Designing an antibody against an anti-anti-sigma factor

The surface this antibody covers is made of parts of two helices, the loops that follow them and the neighboring strands. It belongs to an anti-anti-sigma factor from Burkholderiales, and it mixes alanine and leucine with polar and charged side chains. The structures here are predicted, and every change in binding is computed from them rather than measured.

The target, which may be one domain of the protein: MLILPQALTQTQATQSLAGLAAEMANEGEQVVVDVAPLAQFDSVALAVLLALHRQAQALGKSLQLQGTPPRLADLARLYGVSDLLGLAPAVAPAGPR

The starting antibody variable domains: VH: QVQLVQSGAEVKKPGASVKVSCKASGYTFTKGLIHWVRQAPGQGLEWMGRIFPEYDDTKYAPRLQDRVTMTRDTSTSTVYMELSSLRSEDTAVYYCARPYDIRGYYWGQGTTVTVSS VL: DVVMTQSPLSLPVTLGQPASISCKSSQSLLRSNGNNGLNWFQQRPGQSPRRLIYWASNRLSGVPDRFSGSGSGTDFTLKISRVEAEDVGVYYCMQSLTAEYTFGQGTRLEIK

Folding the sequences together gives this model.
Amino acid sequence: MLILPQALTQTQATQSLAGLAAEMANEGEQVVVDVAPLAQFDSVALAVLLALHRQAQALGKSLQLQGTPPRLADLARLYGVSDLLGLAPAVAPAGPR
Amino acid sequence: QVQLVQSGAEVKKPGASVKVSCKASGYTFTKGLIHWVRQAPGQGLEWMGRIFPEYDDTKYAPRLQDRVTMTRDTSTSTVYMELSSLRSEDTAVYYCARPYDIRGYYWGQGTTVTVSS
Amino acid sequence: DVVMTQSPLSLPVTLGQPASISCKSSQSLLRSNGNNGLNWFQQRPGQSPRRLIYWASNRLSGVPDRFSGSGSGTDFTLKISRVEAEDVGVYYCMQSLTAEYTFGQGTRLEIK
């Protein structure tokens, strides 16, 4: 499981992305990212998460976020990237309806 | 279009080493993993390991980790797999493979390595 | 080290009949999100392997619906509802729960 840092702004973005991308290669084909520790962030955090998603695809893996702070989810909605990040409300598996 | 082109067939004696190359094209070489998989005649697939070229980061199958080394040359977009202390059991077709997402892989054409005395 | 064990290793089948291949793992492949890190590959004669099924039961695009995967945890099954001549080849399960992938021994499917 990848664990996000407490702070993710422009000054941390490149170093954090490099470290997380290297760690991702040591995961199986489904990579879980724990976003809960992230407390200090701006829209750069969305850019980092999108880059991690693209990196996972390039490595032949899928990325799944967990513990996303409400403020980050709101920011993703504002920037129109909720679906790309997998932050849209979970759609239940198709059942009889 | 993504392409993986491997070096030609090799014949080796027991105790020697072999180095197989895999040249990648059609994508950003450093951003993808390259896996190595071998198949002995009439046998199943064996995952040997993978390399992440961007960080020169490798992971090997535990059974082979003492004998296998994977390297890369980013200037030529080429990865290498070297297997040392060859035995007759190492006779196989060696494949490099690159995942492009969870669903699909590009495969090299295979390299036959024959170990015989 | 996750060991994958297939049965049977050789599977002669009459054309048009069903086929079933079992795969067992030495440890659970079930993730907390309910997905299993289990895949099925097909290798036709003279061809490179291709993935048929990911996450135990999800067919890839272009894979006929006569192929289905089932199971969870340590026990998995690949079924072919009606075997066709083009299905001849070797079938492998593979675990991708860990970064150290492992294949089963393979099951050779033949038309008798």

Numbering runs sequentially along each chain. Antibody residues are marked heavy or light, and unmarked residues belong to the target. Each step modifies the best design so far and is compared with it.

What does heavy K31W + heavy D57Q do? Heavy K31, in the first heavy-chain loop, grazes target Q55, A58 and L59, while heavy D57, in the second, brushes A25 and N26. Predicted binding is essentially unchanged, so the starting design stays. The glutamine hydrogen-bonds to the backbone of A22 and heavy I102 settles against K61, but the tryptophan finds no steady partner. Added contacts need not add up to a gain.

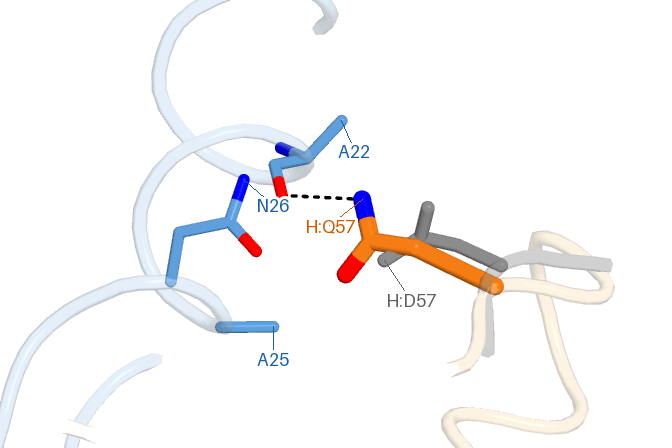
Heavy D57Q near target A22, A25 and N26, with the old side chain gray, the new one orange and target residues blue. Each close-up shows one of several predicted models, with close polar atoms joined by dashes; the discussion ignores those that don't recur across predictions.

How about light S96K + light Y101F, in the third light-chain loop? Both original residues rest against target E29, and the serine also hydrogen-bonds to it, including backbone to backbone. The variant is expected to be a much weaker binder, and the model cannot place it reliably. Lysine may be too long for the serine's spot, though the loss of the tyrosine hydroxyl could also matter.

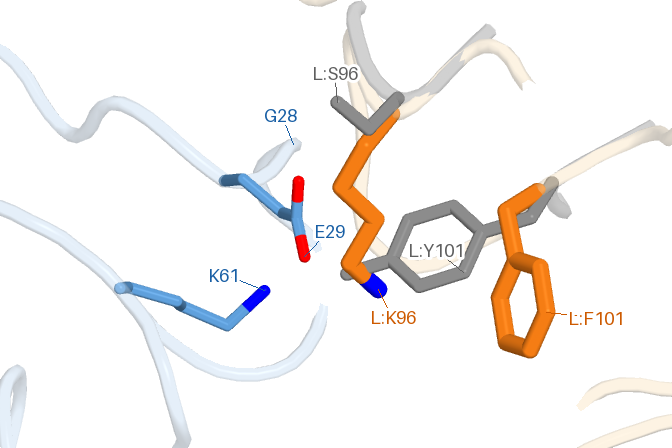
Light S96K + light Y101F laid onto the earlier design's pose, with target G28, E29 and K61.

What happens with heavy R50V + light Y101N? Heavy R50, in the second heavy-chain loop, lies against target A25 and hydrogen-bonds to its backbone and to N26. Light Y101 leans on E29. Predicted binding is sharply reduced, and no dependable complex emerges. Valine cannot supply arginine's reach or side-chain hydrogen bonds, a plausible cost that cannot be separated from the light-chain substitution.

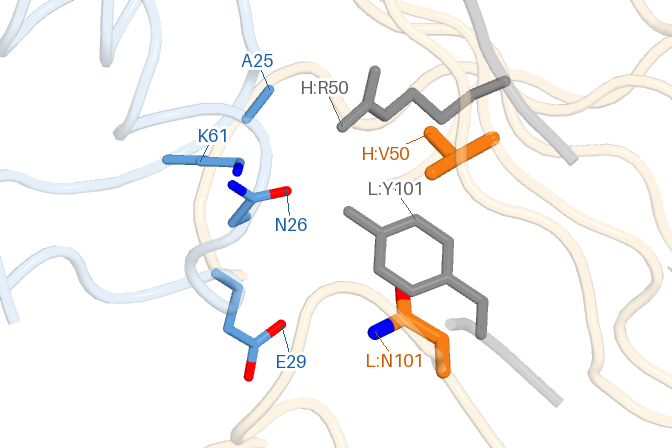
Heavy R50V + light Y101N with target A25, N26, E29 and K61.

What comes of light N35Q + light N39W? These asparagines in the first light-chain loop skim target Q30 and E29, respectively. The pair comes out far behind in the prediction, with its position on the target uncertain. Such faint contacts do not explain the drop, although a bulky tryptophan might crowd the space around E29.

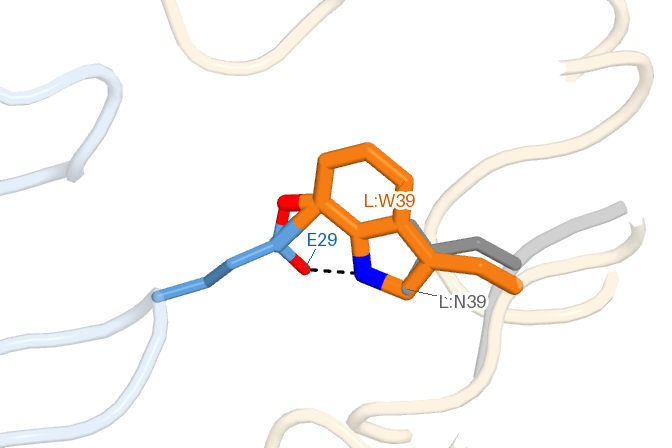
Light N39W beside target E29.

How does heavy Y105A + light S96A fare? Each position lies in the third loop of its chain, and both original residues hydrogen-bond to target E29. The change is predicted to weaken binding greatly and leaves no trustworthy bound arrangement. Alanine has no hydroxyl to offer a glutamate, so lost polar contact is a likely cause, with each substitution's share unknown.

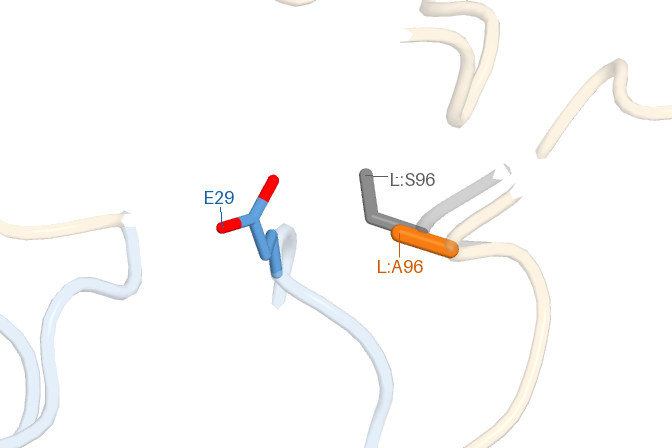
Light S96A laid onto the earlier design's pose, beside target E29.

And heavy K59V + light T98I? The lysine, in the second heavy-chain loop, just reaches target N26, and the threonine, in the third light-chain loop, just reaches G28. This step is expected to hurt badly, and the model settles on no convincing complex. The old contacts offer little explanation, but hydrophobic replacements may suit this polar turn poorly. The starting design remains the best so far.

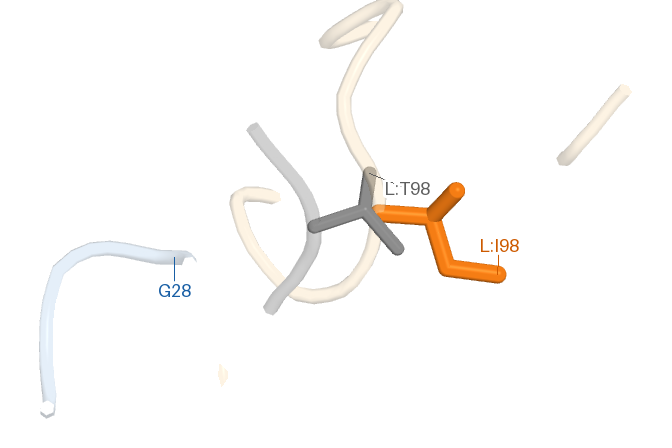
Light T98I laid onto the earlier design's pose, near target G28.

What does light Y101H do on its own? The tyrosine sits against target E29. Predicted binding is greatly improved, and the substitution is carried forward. The histidine itself makes no lasting target contact. Elsewhere, the backbone of heavy K31 hydrogen-bonds to Q55, heavy Y100 meets A58, and heavy D101 forms a backbone-to-backbone hydrogen bond with Q57. In exchange, heavy R50 loses its bond to the A25 backbone, heavy Y105 its bond to E29, and heavy P99 its contact with G60. The smaller ring may let the antibody sit more favorably against the helix bearing Q57.

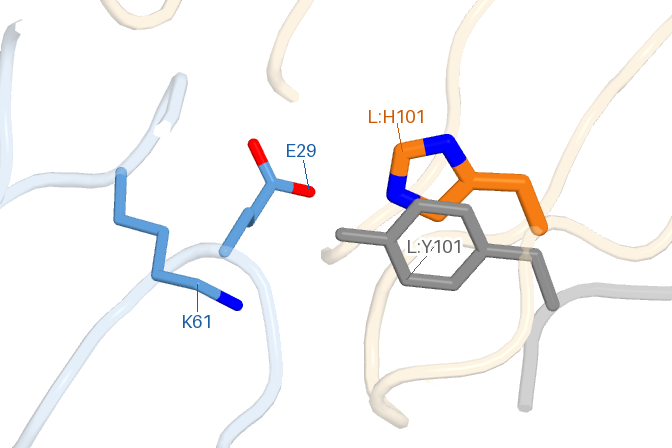
Light Y101H with target E29 and K61.

What follows from heavy Y105W + light H101Y? Neither current residue touches the target consistently. Predicted binding is about the same, so the best design so far stands. The restored tyrosine lies against E29, the tryptophan grazes it, and heavy R50 regains its bond to the A25 backbone. Since histidine was much preferred before, the tryptophan may be offsetting its removal in this particular pairing.

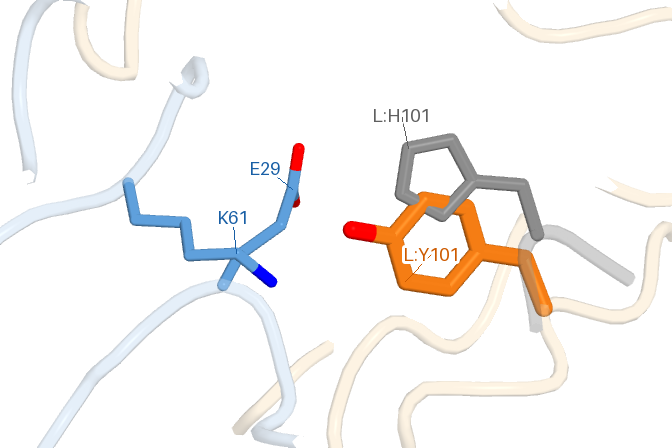
Light H101Y with target E29 and K61.

Where does light G37I + light L97V land? The glycine, in the first light-chain loop, has no steady target contact, and the leucine, in the third, brushes G28. The variant comes out ahead in the prediction, and both substitutions are kept. Isoleucine lightly touches E29 and Q30, while valine still brushes G28. Light N35 gains a hydrogen bond to Q30, and light W55 now presses on E29. The benefit may come from positioning these neighbors, though neither substitution can be credited alone.

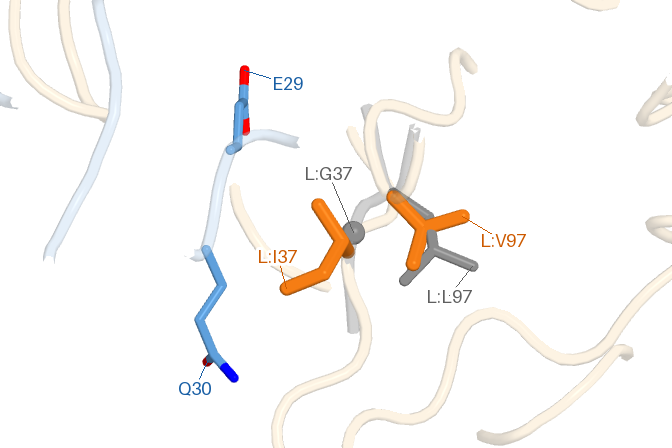
Light G37I + light L97V near target E29 and Q30.

What about heavy F52I + heavy Y100W? The phenylalanine, in the second heavy-chain loop, covers target A25 and L59, and the tyrosine, in the third, rests on Q57 and A58. This is expected to hurt and is set aside. Isoleucine keeps the same partners, but tryptophan holds none steadily. Heavy K31 and heavy R50 lose their bonds to Q55 and N26, and heavy Y55 trades contact with A22 for a bond to Q55. Renewed contacts from heavy P99 to G60 and heavy Y105 to E29 apparently cannot make up for the altered fit along the helices.

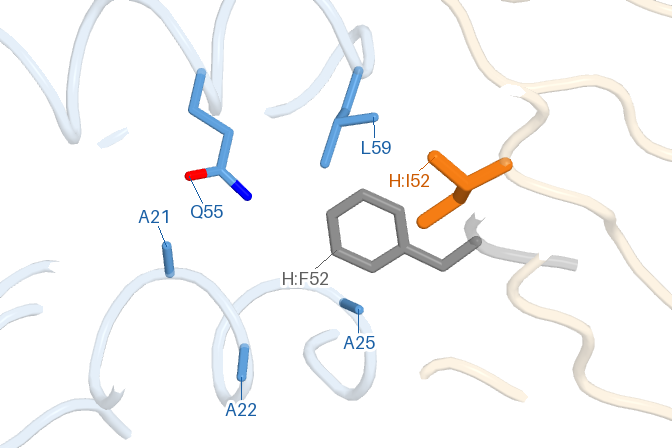
Heavy F52I among target A21, A22, A25, Q55 and L59.

How does the design respond to heavy R98S + light I37K? The arginine, in the third heavy-chain loop, hydrogen-bonds to the backbone of target A58, and the isoleucine skims E29 and Q30. Predicted binding is strongly reduced. Lysine lies against E29, heavy F52 reaches A22 and heavy Y55 reaches A18, but serine has no stable contact, and heavy Y100 and heavy D101 let go of Q57. The arginine may have braced that loop, although the lysine could share the blame.

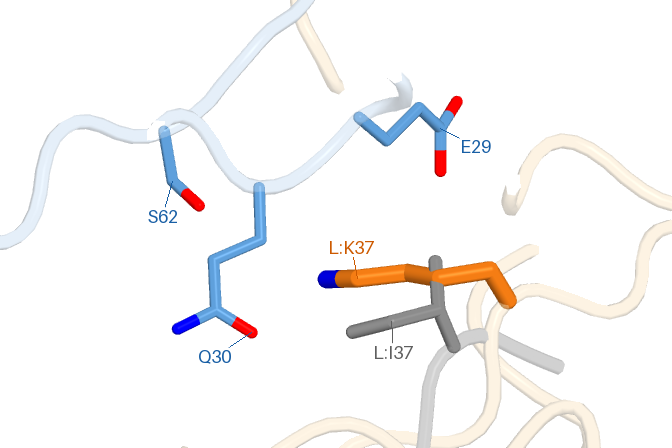
Light I37K with target E29, Q30 and S62.

What is the effect of heavy D101R + heavy Y105W, both in the third heavy-chain loop? The aspartate rests on target Q57 and bonds to it backbone to backbone, while the tyrosine has no regular partner. The result is expected to be a stronger binder and becomes the best design so far. Arginine preserves the Q57 contacts, tryptophan grazes E29, and heavy P99 meets G60 again. A longer side chain or a reversed charge may help seat the loop, but this step does not separate the substitutions.

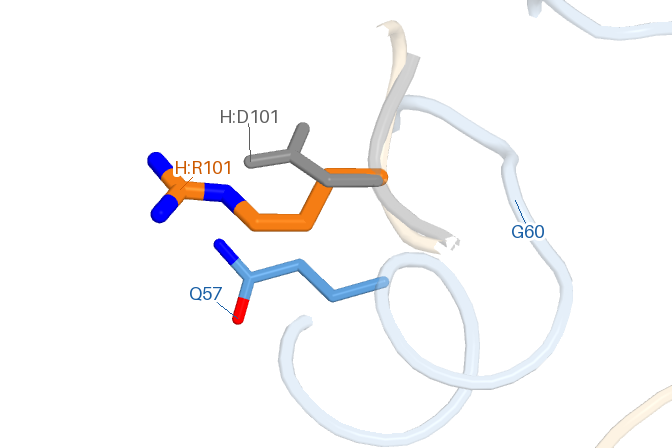
Heavy D101R beside target Q57 and G60.

How does heavy K59L + light W55K compare? The heavy-chain lysine skims target N26, while the tryptophan, in the second light-chain loop, hydrogen-bonds to E29 and lies across E29, Q30 and S62. The variant comes out behind in the prediction and is dropped. Leucine finds no lasting partner, the new lysine only grazes Q30 and S62, and heavy K31 and heavy P99 lose their hold on Q55 and G60. A flexible lysine probably cannot replace the broad ring, though the leucine may also contribute.

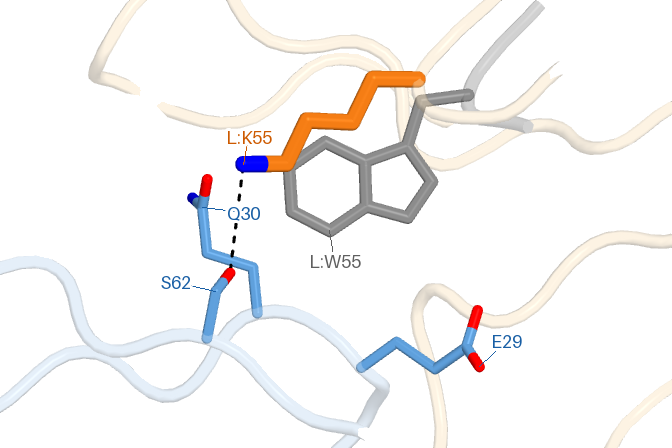
Light W55K with target E29, Q30 and S62.

What if heavy R101D is made alone, leaving heavy W105 in place? The arginine lies along target Q57, with their backbones hydrogen-bonded. The reversal is predicted to weaken binding substantially, so arginine stays. Aspartate only brushes Q57 and G60, heavy P99 leaves G60, and heavy Y100 leaves Q57 and A58. This points to arginine as the main source of the gain from heavy D101R + heavy Y105W. One possible reason is that it sits near a helix's C-terminal end, where exposed carbonyls tend to favor positive charge over negative.

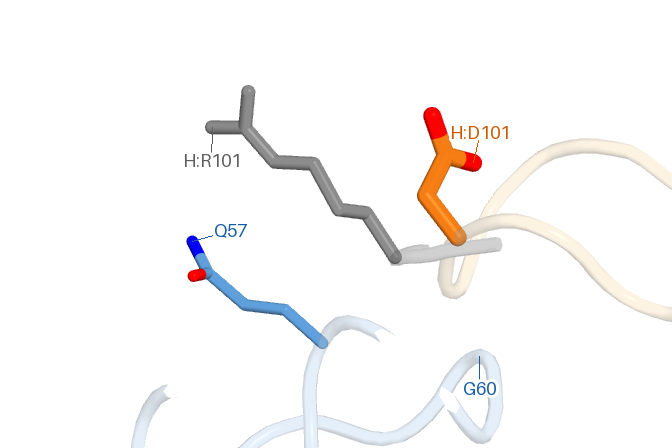
Heavy R101D beside target Q57 and G60.

What does heavy Y55W bring to the second heavy-chain loop? The tyrosine rests on target A22 and hydrogen-bonds to the backbone of A18. Predicted binding is reduced, so tyrosine is kept. Tryptophan still covers A22, but the bond to A18 disappears, as does the one from heavy K31 to Q55. The tyrosine hydroxyl seems to be worth more here than a larger ring.

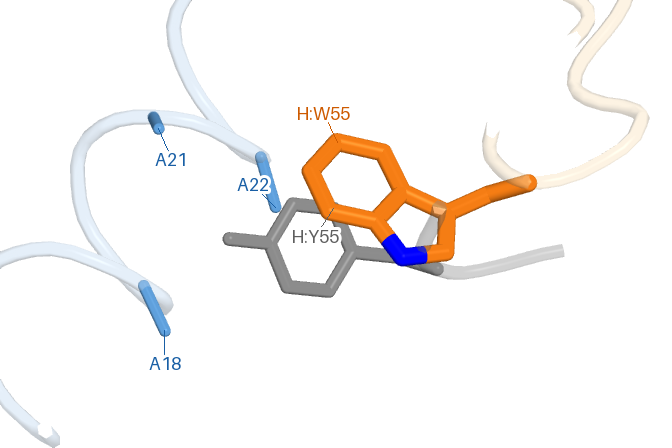
Heavy Y55W near target A18, A21 and A22.

The best design overall carries heavy D101R + heavy Y105W + light G37I + light L97V + light Y101H. It is expected to be a much stronger binder than the start, and its interface is modelled with confidence.

Its sequences: VH: QVQLVQSGAEVKKPGASVKVSCKASGYTFTKGLIHWVRQAPGQGLEWMGRIFPEYDDTKYAPRLQDRVTMTRDTSTSTVYMELSSLRSEDTAVYYCARPYRIRGWYWGQGTTVTVSS VL: DVVMTQSPLSLPVTLGQPASISCKSSQSLLRSNGNNILNWFQQRPGQSPRRLIYWASNRLSGVPDRFSGSGSGTDFTLKISRVEAEDVGVYYCMQSVTAEHTFGQGTRLEIK

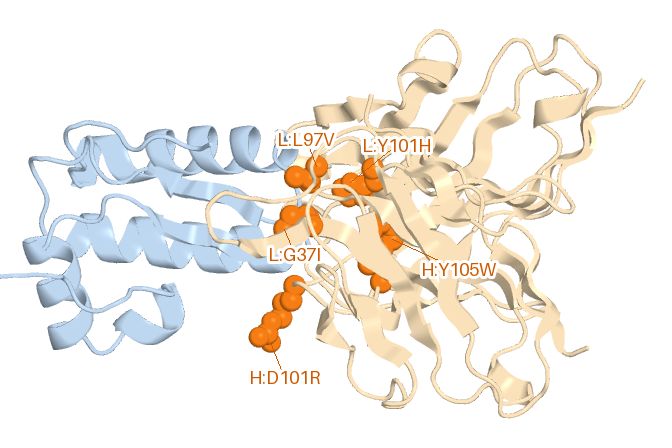
The whole final complex, with the target pale blue, the antibody pale orange and the side chains that differ from the start shown as orange spheres.

On this target, the predictions favor surrounding E29 with complementary partners: a small hydroxyl side chain at light S96, a salt bridge from light R51 in the framework, and a broad aromatic ring at light W55. Next door, light R31, N33 and N35 offer hydrogen bonds to target Q30. Along the helices, they favor hydrophobic cover for L59 from heavy L33 and heavy F52, tyrosines at heavy 55 and 100, and arginines at heavy 50, 98 and 101 near the helix ends. Histidine at light 101 shows that a residue can help without steadily touching the target.

The clearest things to avoid, by these predictions, are aspartate at heavy 101 and tryptophan at heavy 55, each tested alone. With less certainty, the paired substitutions also argue against replacing light S96, light W55, heavy R50 or heavy R98, adding bulk at light 39, or putting hydrophobic side chains at heavy 59 and light 98.